Designing a minibinder against a Pasteurella DUF3168 domain-containing protein

Target sequence: MNLLNVFKSHVISSNLFSLFQVQLHQWKDNGDKKSEYIVFQNNGGTPIRDGLSSESYIIISIIGSAQSGYSVATKANELIEFVKKNAITEFGYIENMGGVPSPIFTSDNRMTMQLQFRIVHDN

Starting binder sequence: NLERLIRRALFAIEFLEEKAEDYGPEVKEILKQMKEALKKGDEASVKEAAKLFEQLKKAIKTDNEEIQDVLKQLAEIIKKMQ

Predicted complex (target, then binder):
């Protein structure tokens, strides 16, 4: 199972990010300061002892345009709420770790927020 | 389809088992029995799991929002299996 892809598909099914560019593994800035991105990255994990399930961590980076810092925070809250209401999936159960973090700004003043998720899933 | 619903229900039960330390041995036993019934997967066993779920709701006494959200999701899954 490609967990990063199935988790991305789960999140994208929310329609919260329909105007965002979806990327995997790494943010690739296209230079257009009007673009908004949602980036999914693996962040490690461990096997769970009885062999039925594994534990994996995924980071979602929400990256705003130069004009849309407010929308990044709103999207982060909406994503966390979506996950809370849709935590139980066919591929595993999902938990947000750490809530809404402090924002990080790029040198060209775009707001970013990184959200961490723990997924318990089949091997 | 039923197989997918059962898989989701088992993940919900696994979530609840991970959090069950605060609810004592009655809750753990109900969760264990629900898991065993759902792994059998036939119609009679699914109905047994639904009865056990009603007992689970009475045994879990919490206002923890995360637990309540998972219980609601499990309830919806069980409703669809019937």
């Amino acid at each position: 199972m490609n967990l990063l892809n199935v988790f991305k598909s789960h999140v994208i099914s929310s329609n919260l990010f329909s105007l965002f560019q979806v990327q995997l593994h790494q943010w690739k800035d296209n230079g257009d300061k009007k673009s908004e991105y949602i980036v999914f990255q693996n962040n490690g994990g461990t096997p769970i002892r009885d062999g039925l399930s594994s534990e994996s961590y995924i980071i979602i980076s929400i990256i705003g345009s130069a004009q849309s810092g407010y929308s990044v925070a709103t999207k982060a809250n909406e994503l966390i709420e979506f996950v809370k209401k849709n935590a139980i999936t066919e591929f595993g159960y999902i938990e947000n770790m750490g809530g809404v973090p402090s924002p990080i700004f790029t040198s060209d003043n775009r707001m970013t927020m990184q959200l961490q998720f723990r997924i318990v899933h089949d091997n | 389809n039923l197989e997918r619903l059962i898989r989701r229900a088992l993940f919900a039960i696994e979530f609840l088992e991970e959090k069950a330390e605060d609810y004592g041995p009655e809750v753990k036993e109900i969760l264990k029995q629900m898991k065993e019934a759902l792994k059998k997967g036939d119609e009679a066993s699914v109905k047994e799991a639904a009865k056990l779920f009603e007992q689970l709701k009475k045994a879990i006494k919490t206002d923890n929002e995360e637990i309540q959200d998972v219980l609601k999701q499990l309830a919806e899954i069980i409703k669809k299996m019937q």

All structures and binding outcomes here are computed predictions, and none has been measured.

Design 1. How does Phe11Ala + Glu18Arg, in the binder's first helix, compare with the starting design? Result: The calculation disfavors it. Phe11 lies across target residues Glu90 to Tyr93, His121 and Asp122, whereas alanine reaches only Gly92. Glu18 has a salt bridge with target Arg118; arginine finds a new one with target Glu55 but brings like charge near Arg118. Either the lost packing or the reversed charge could be responsible. The starting design remains the incumbent, the best so far.

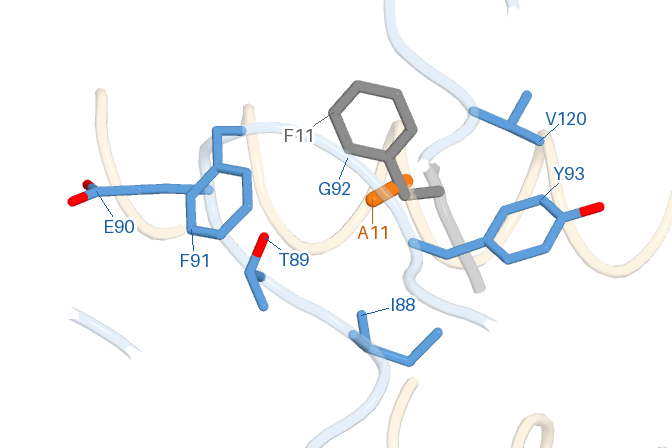
Phe11Ala near target Glu90 to Tyr93, with the old side chain gray, the new one orange and target residues blue. In every panel, a dashed line is a polar contact in that particular model; the text follows the consensus of the predictions, so the two can differ.

Design 2. What does Glu18Asn + Gln73Ile do? Result: It makes a poorer predicted binder. Asn18 keeps the hydrogen bond to target Tyr93 but loses the Arg118 salt bridge. In the binder's fourth helix, Gln73 hydrogen-bonds to the backbone of target Lys84, Lys85, Ala87 and Ile88, while the nonpolar isoleucine only rests against Ile88. Both changes remove polar contacts, so the cost cannot be assigned to one.

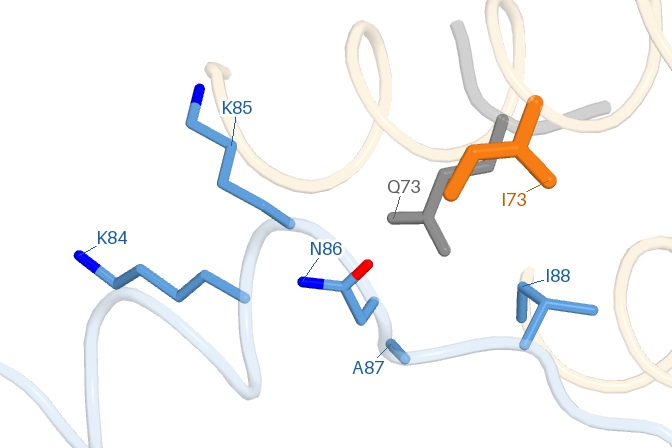
Gln73Ile beside target Lys84 to Ile88.

Design 3. How does Glu65Gln, in the fourth helix, fare? Result: The calculation rates it about level with the incumbent, which stays. Glu65 forms a salt bridge with target Lys84, and the neutral glutamine makes no lasting contact. This charge pair appears to contribute little, as is common where water competes for both partners.

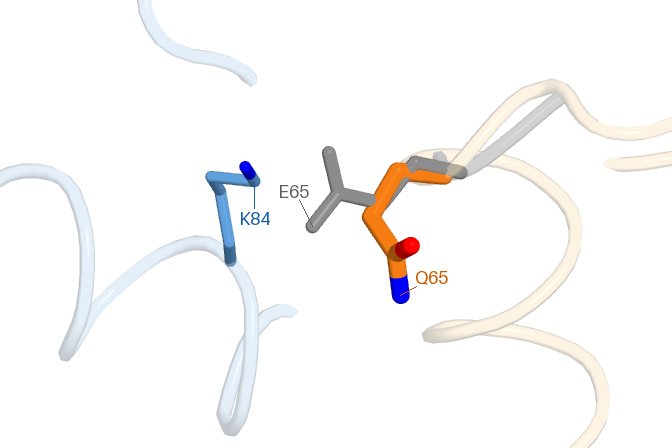
Glu65Gln with target Lys84.

Design 4. What follows from Arg8Ala + Gln73Asp? Result: The pair is disfavored by the calculation. In the first helix, Arg8 leans on target Thr89 and Glu90, which alanine only grazes. Asp73 loses the glutamine's backbone hydrogen bonds, plausibly because it is shorter and has no amide to donate to carbonyl oxygens. This design alone cannot separate the two effects.

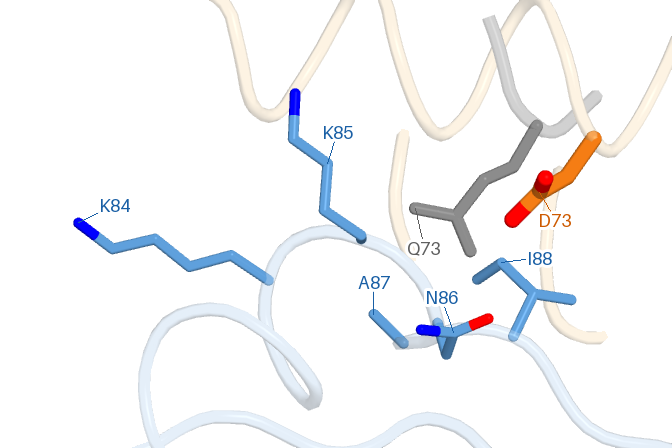
Gln73Asp beside target Lys84 to Ile88.

Design 5. How does the binder respond to Ala12Ser + Asp69Ser? Result: Predicted binding is poorer. Ala12, in the first helix, sits against target Ile88, and the more polar serine hardly meets it. In the fourth helix, Ser69 trades a salt bridge with target Lys85 for a hydrogen bond to the Lys84 backbone, while binder Gln73 loses its own bond to that backbone. Either change might account for the decline.

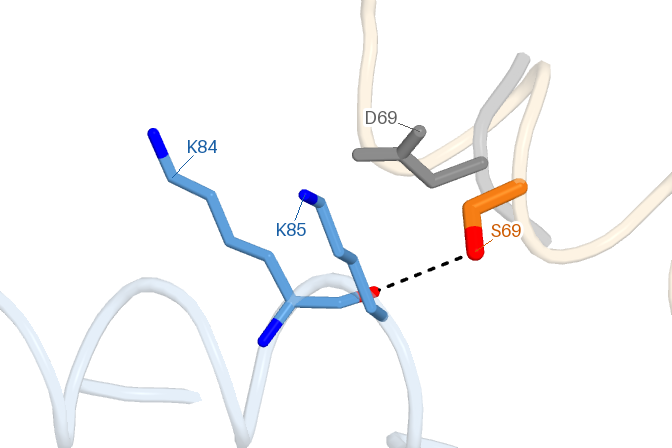
Asp69Ser with target Lys84 and Lys85.

Design 6. What is the effect of Glu14Arg, in the first helix? Result: The calculation favors it, and it becomes the incumbent. Arginine keeps the glutamate's hydrogen bond to target Ser53, gives up packing on Tyr93 and adds a salt bridge with target Asp122. A long, positive side chain probably suits this spot because it can reach that acid.

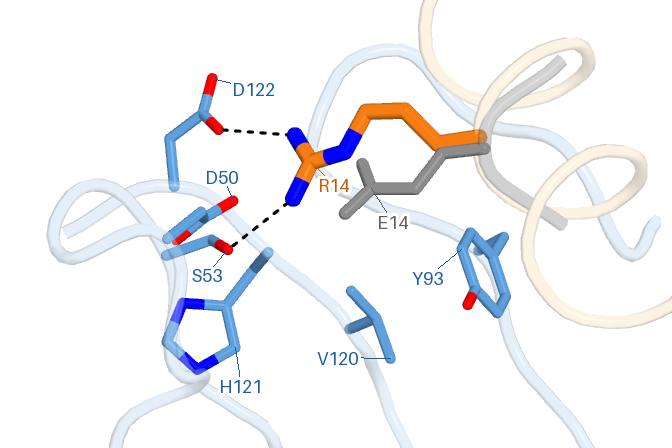
Glu14Arg among target Ser53, Tyr93 and Asp122.

Design 7. Where does Phe11Leu + Gln73Met leave the binder? Result: It is a far poorer predicted binder. No reliable bound arrangement emerges, so the new contacts cannot be described. The changes remove both the aromatic ring over target Gly92 and the amide that bonds to the backbone from Lys84 to Ile88. Disturbing both helices' contacts at once may leave too little to position the binder.

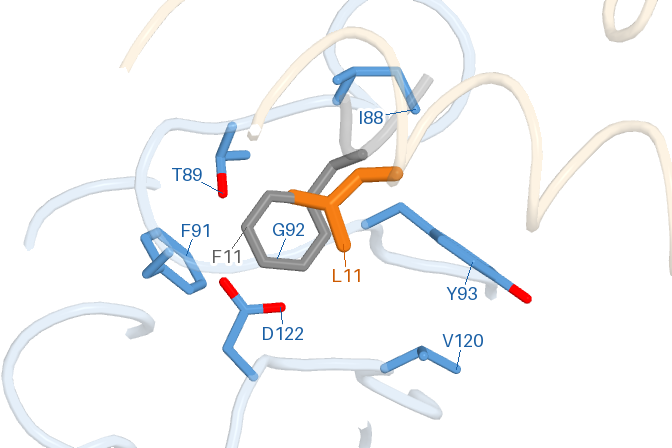
Phe11Leu near target Phe91, Gly92, Tyr93 and Asp122.

Design 8. Does Leu10Lys, in the first helix, make a difference? Result: The prediction is essentially unchanged, and the incumbent stays. Neither side chain has a steady contact with the target, which probably explains the tolerance. Neighboring Phe11 picks up packing on target Tyr93, with no evident benefit.

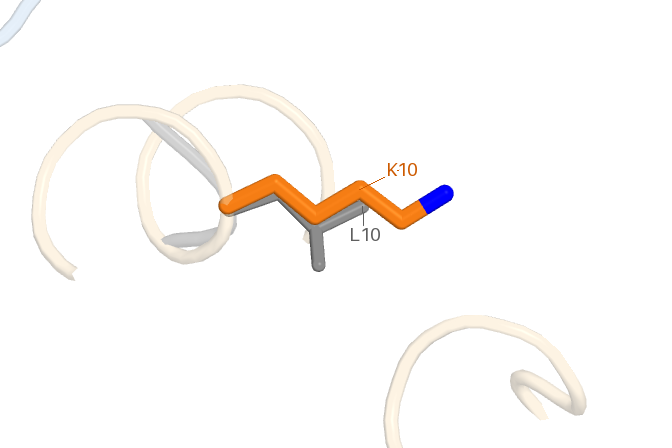
Leu10Lys, with no target residue close enough to be drawn.

Design 9. What comes of Arg4Asn + Phe11Met, both in the first helix? Result: The calculation strongly disfavors it. Arg4 packs against target Glu90 and forms a salt bridge with it, and asparagine does neither. Met11 retains only the Gly92 contact, suggesting that a flexible chain covers this surface less well than a flat ring. The two losses come together, so their shares are unknown.

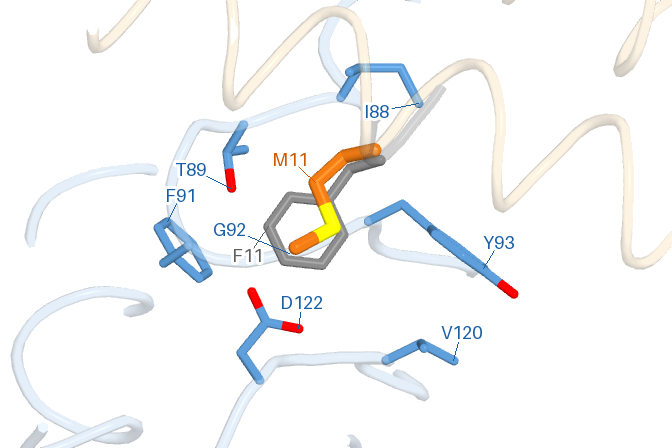
Phe11Met near target Phe91, Gly92, Tyr93 and Asp122.

Design 10. How does Glu18Met perform? Result: Predicted binding is much poorer. Methionine packs on target Tyr93 but gives up the hydrogen bond to it and the salt bridge with Arg118. Binder Gln73 also loses its bond to the target Lys85 backbone. The carboxylate at position 18 seems well worth its unfavorable closeness to target Glu95, a reading consistent with designs 1 and 2.

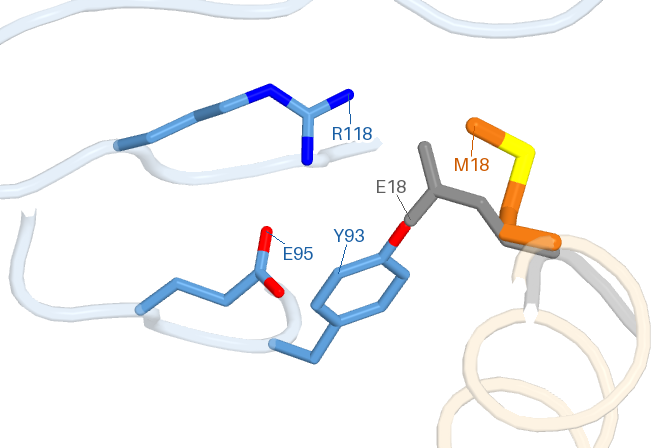
Glu18Met with target Tyr93, Glu95 and Arg118.

Design 11. What does Arg8Ala do by itself? Result: This is a better predicted binder and the new incumbent. Alanine gives up most of the contact with target Thr89 and Glu90, and binder Arg7 no longer packs on Glu90, while Phe11 gains packing on target Tyr93. The contacts do not clearly explain the gain, since design 8 adds that same packing without benefit. The result does point to Gln73Asp as the likely liability in design 4.

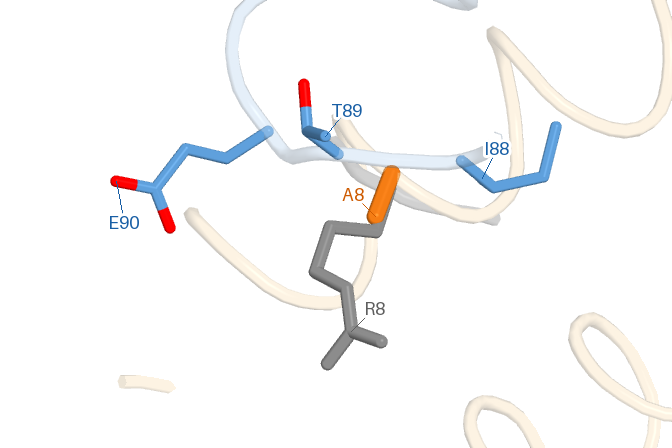
Arg8Ala beside target Ile88, Thr89 and Glu90.

Design 12. How does Glu66Phe, in the fourth helix, compare? Result: The calculation shows no clear preference, so the incumbent stays. Glu66 sits near the like-charged target Glu95. Phenylalanine removes that repulsion and packs on Ala87 and Glu95, and binder Glu65 regains its salt bridge with target Lys84. The contacts look helpful and do not explain the flat outcome.

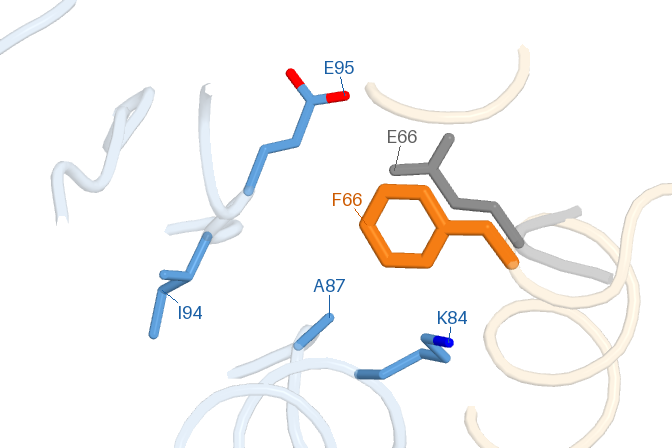
Glu66Phe among target Lys84, Ala87, Ile94 and Glu95.

Design 13. What happens with Ala12Arg? Result: It is heavily disfavored by the calculation, which finds no dependable placement for the binder. Alanine's methyl group lies directly against target Ile88. A long, charged side chain probably cannot fit into that close, nonpolar contact.

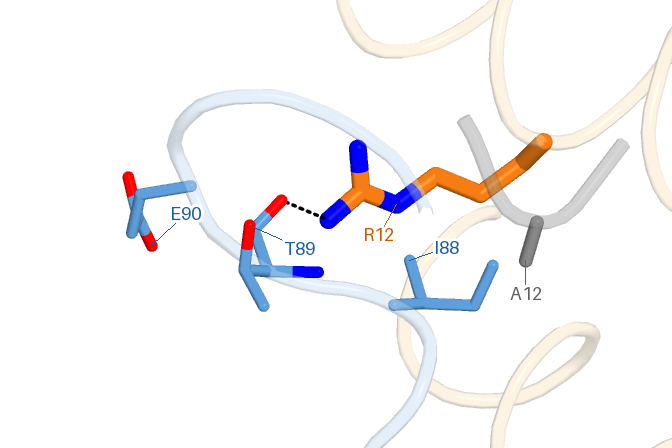
Ala12Arg beside target Ile88, Thr89 and Glu90.

Design 14. What does Asp69Ser do by itself? Result: Predicted binding stays about the same, and the change is not kept. Serine again replaces the salt bridge to target Lys85 with a hydrogen bond to the Lys84 backbone, and binder Glu65 pairs with Lys84. The exchange seems roughly even, which makes Ala12Ser the likelier cause of the decline in design 5.

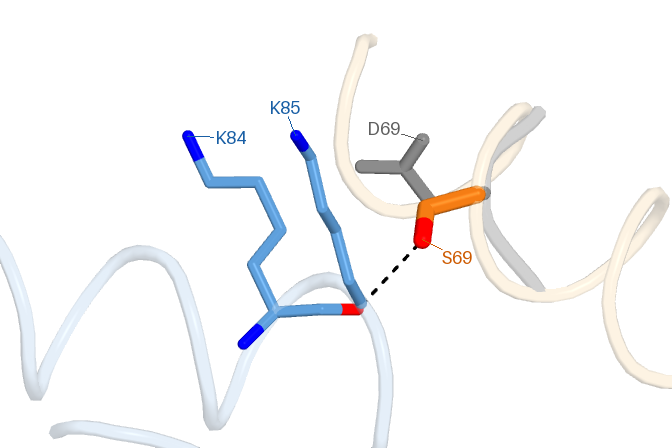
Asp69Ser with target Lys84 and Lys85.

Design 15. How do Glu66Phe + Asp69Ser behave together? Result: The calculation favors the pair, and both changes enter the incumbent. The contacts seen for each alone return, and Phe66 and Ser69 now also pack on target Lys84, although binder Phe15 loses its packing on target Glu95. Neither change helps alone, so the gain may come from a closer joint fit around Lys84.

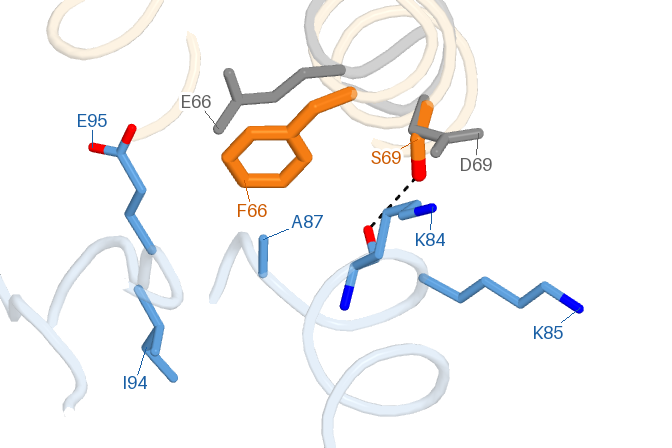
Glu66Phe + Asp69Ser around target Lys84, Lys85, Ala87 and Glu95.

Design 16. What is the outcome of Ala12Ile? Result: The design is a far poorer predicted binder, with no trustworthy model of the complex. Isoleucine is nonpolar like its neighbor, target Ile88, but much bulkier than alanine. Taken with the arginine result, this suggests there is simply too little room.

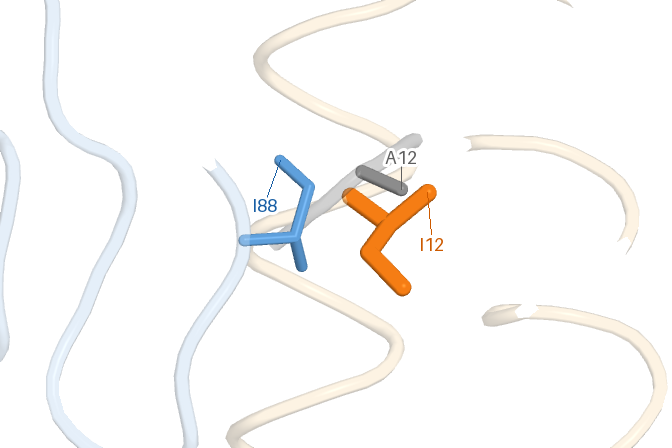
Ala12Ile against target Ile88.

The best overall is design 15, which carries Arg8Ala + Glu14Arg + Glu66Phe + Asp69Ser. It is a far better predicted binder than the starting design, and its interface is modelled with confidence.

Final binder sequence: NLERLIRAALFAIRFLEEKAEDYGPEVKEILKQMKEALKKGDEASVKEAAKLFEQLKKAIKTDNEFIQSVLKQLAEIIKKMQ

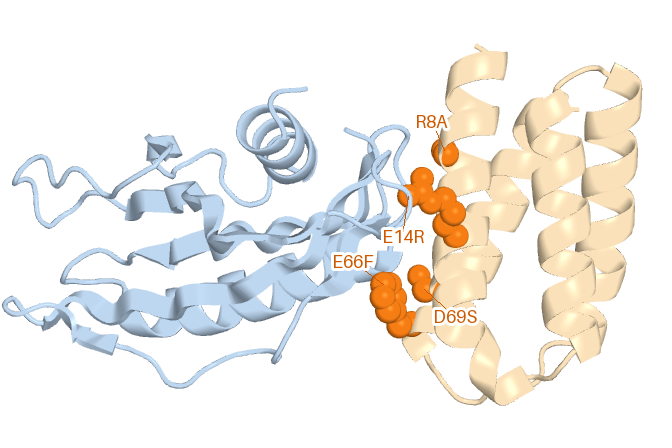
The whole final complex, with the target pale blue, the binder pale orange and side chains that differ from the start as orange spheres.

The predictions favor a binder whose first and fourth helices meet around the target loop containing Ile88. On the first helix, they favor an acid at position 18 for target Tyr93 and Arg118, arginine at 14 for Ser53 and Asp122, and small alanines at 8 and 12. On the fourth, they favor an aromatic ring at 66 together with serine at 69, both against target Lys84.

Binder Phe11 spread over the Gly92 region, Gln73 bonded to the loop backbone and Arg4 paired with Glu90 also look worth keeping. Every design replacing one of them is disfavored, though none is changed alone. Binder Phe15 on Tyr93, Lys19 paired with Glu95, and Val70 and Ile77 on Ile88 complete the interface but are untested.

Positions 10 and 65 tolerate the changes tried, and the salt bridges to target Lys84 and Lys85 appear dispensable. The predictions argue most clearly against bulk at position 12 and against replacing the acid at 18 with a nonpolar side chain.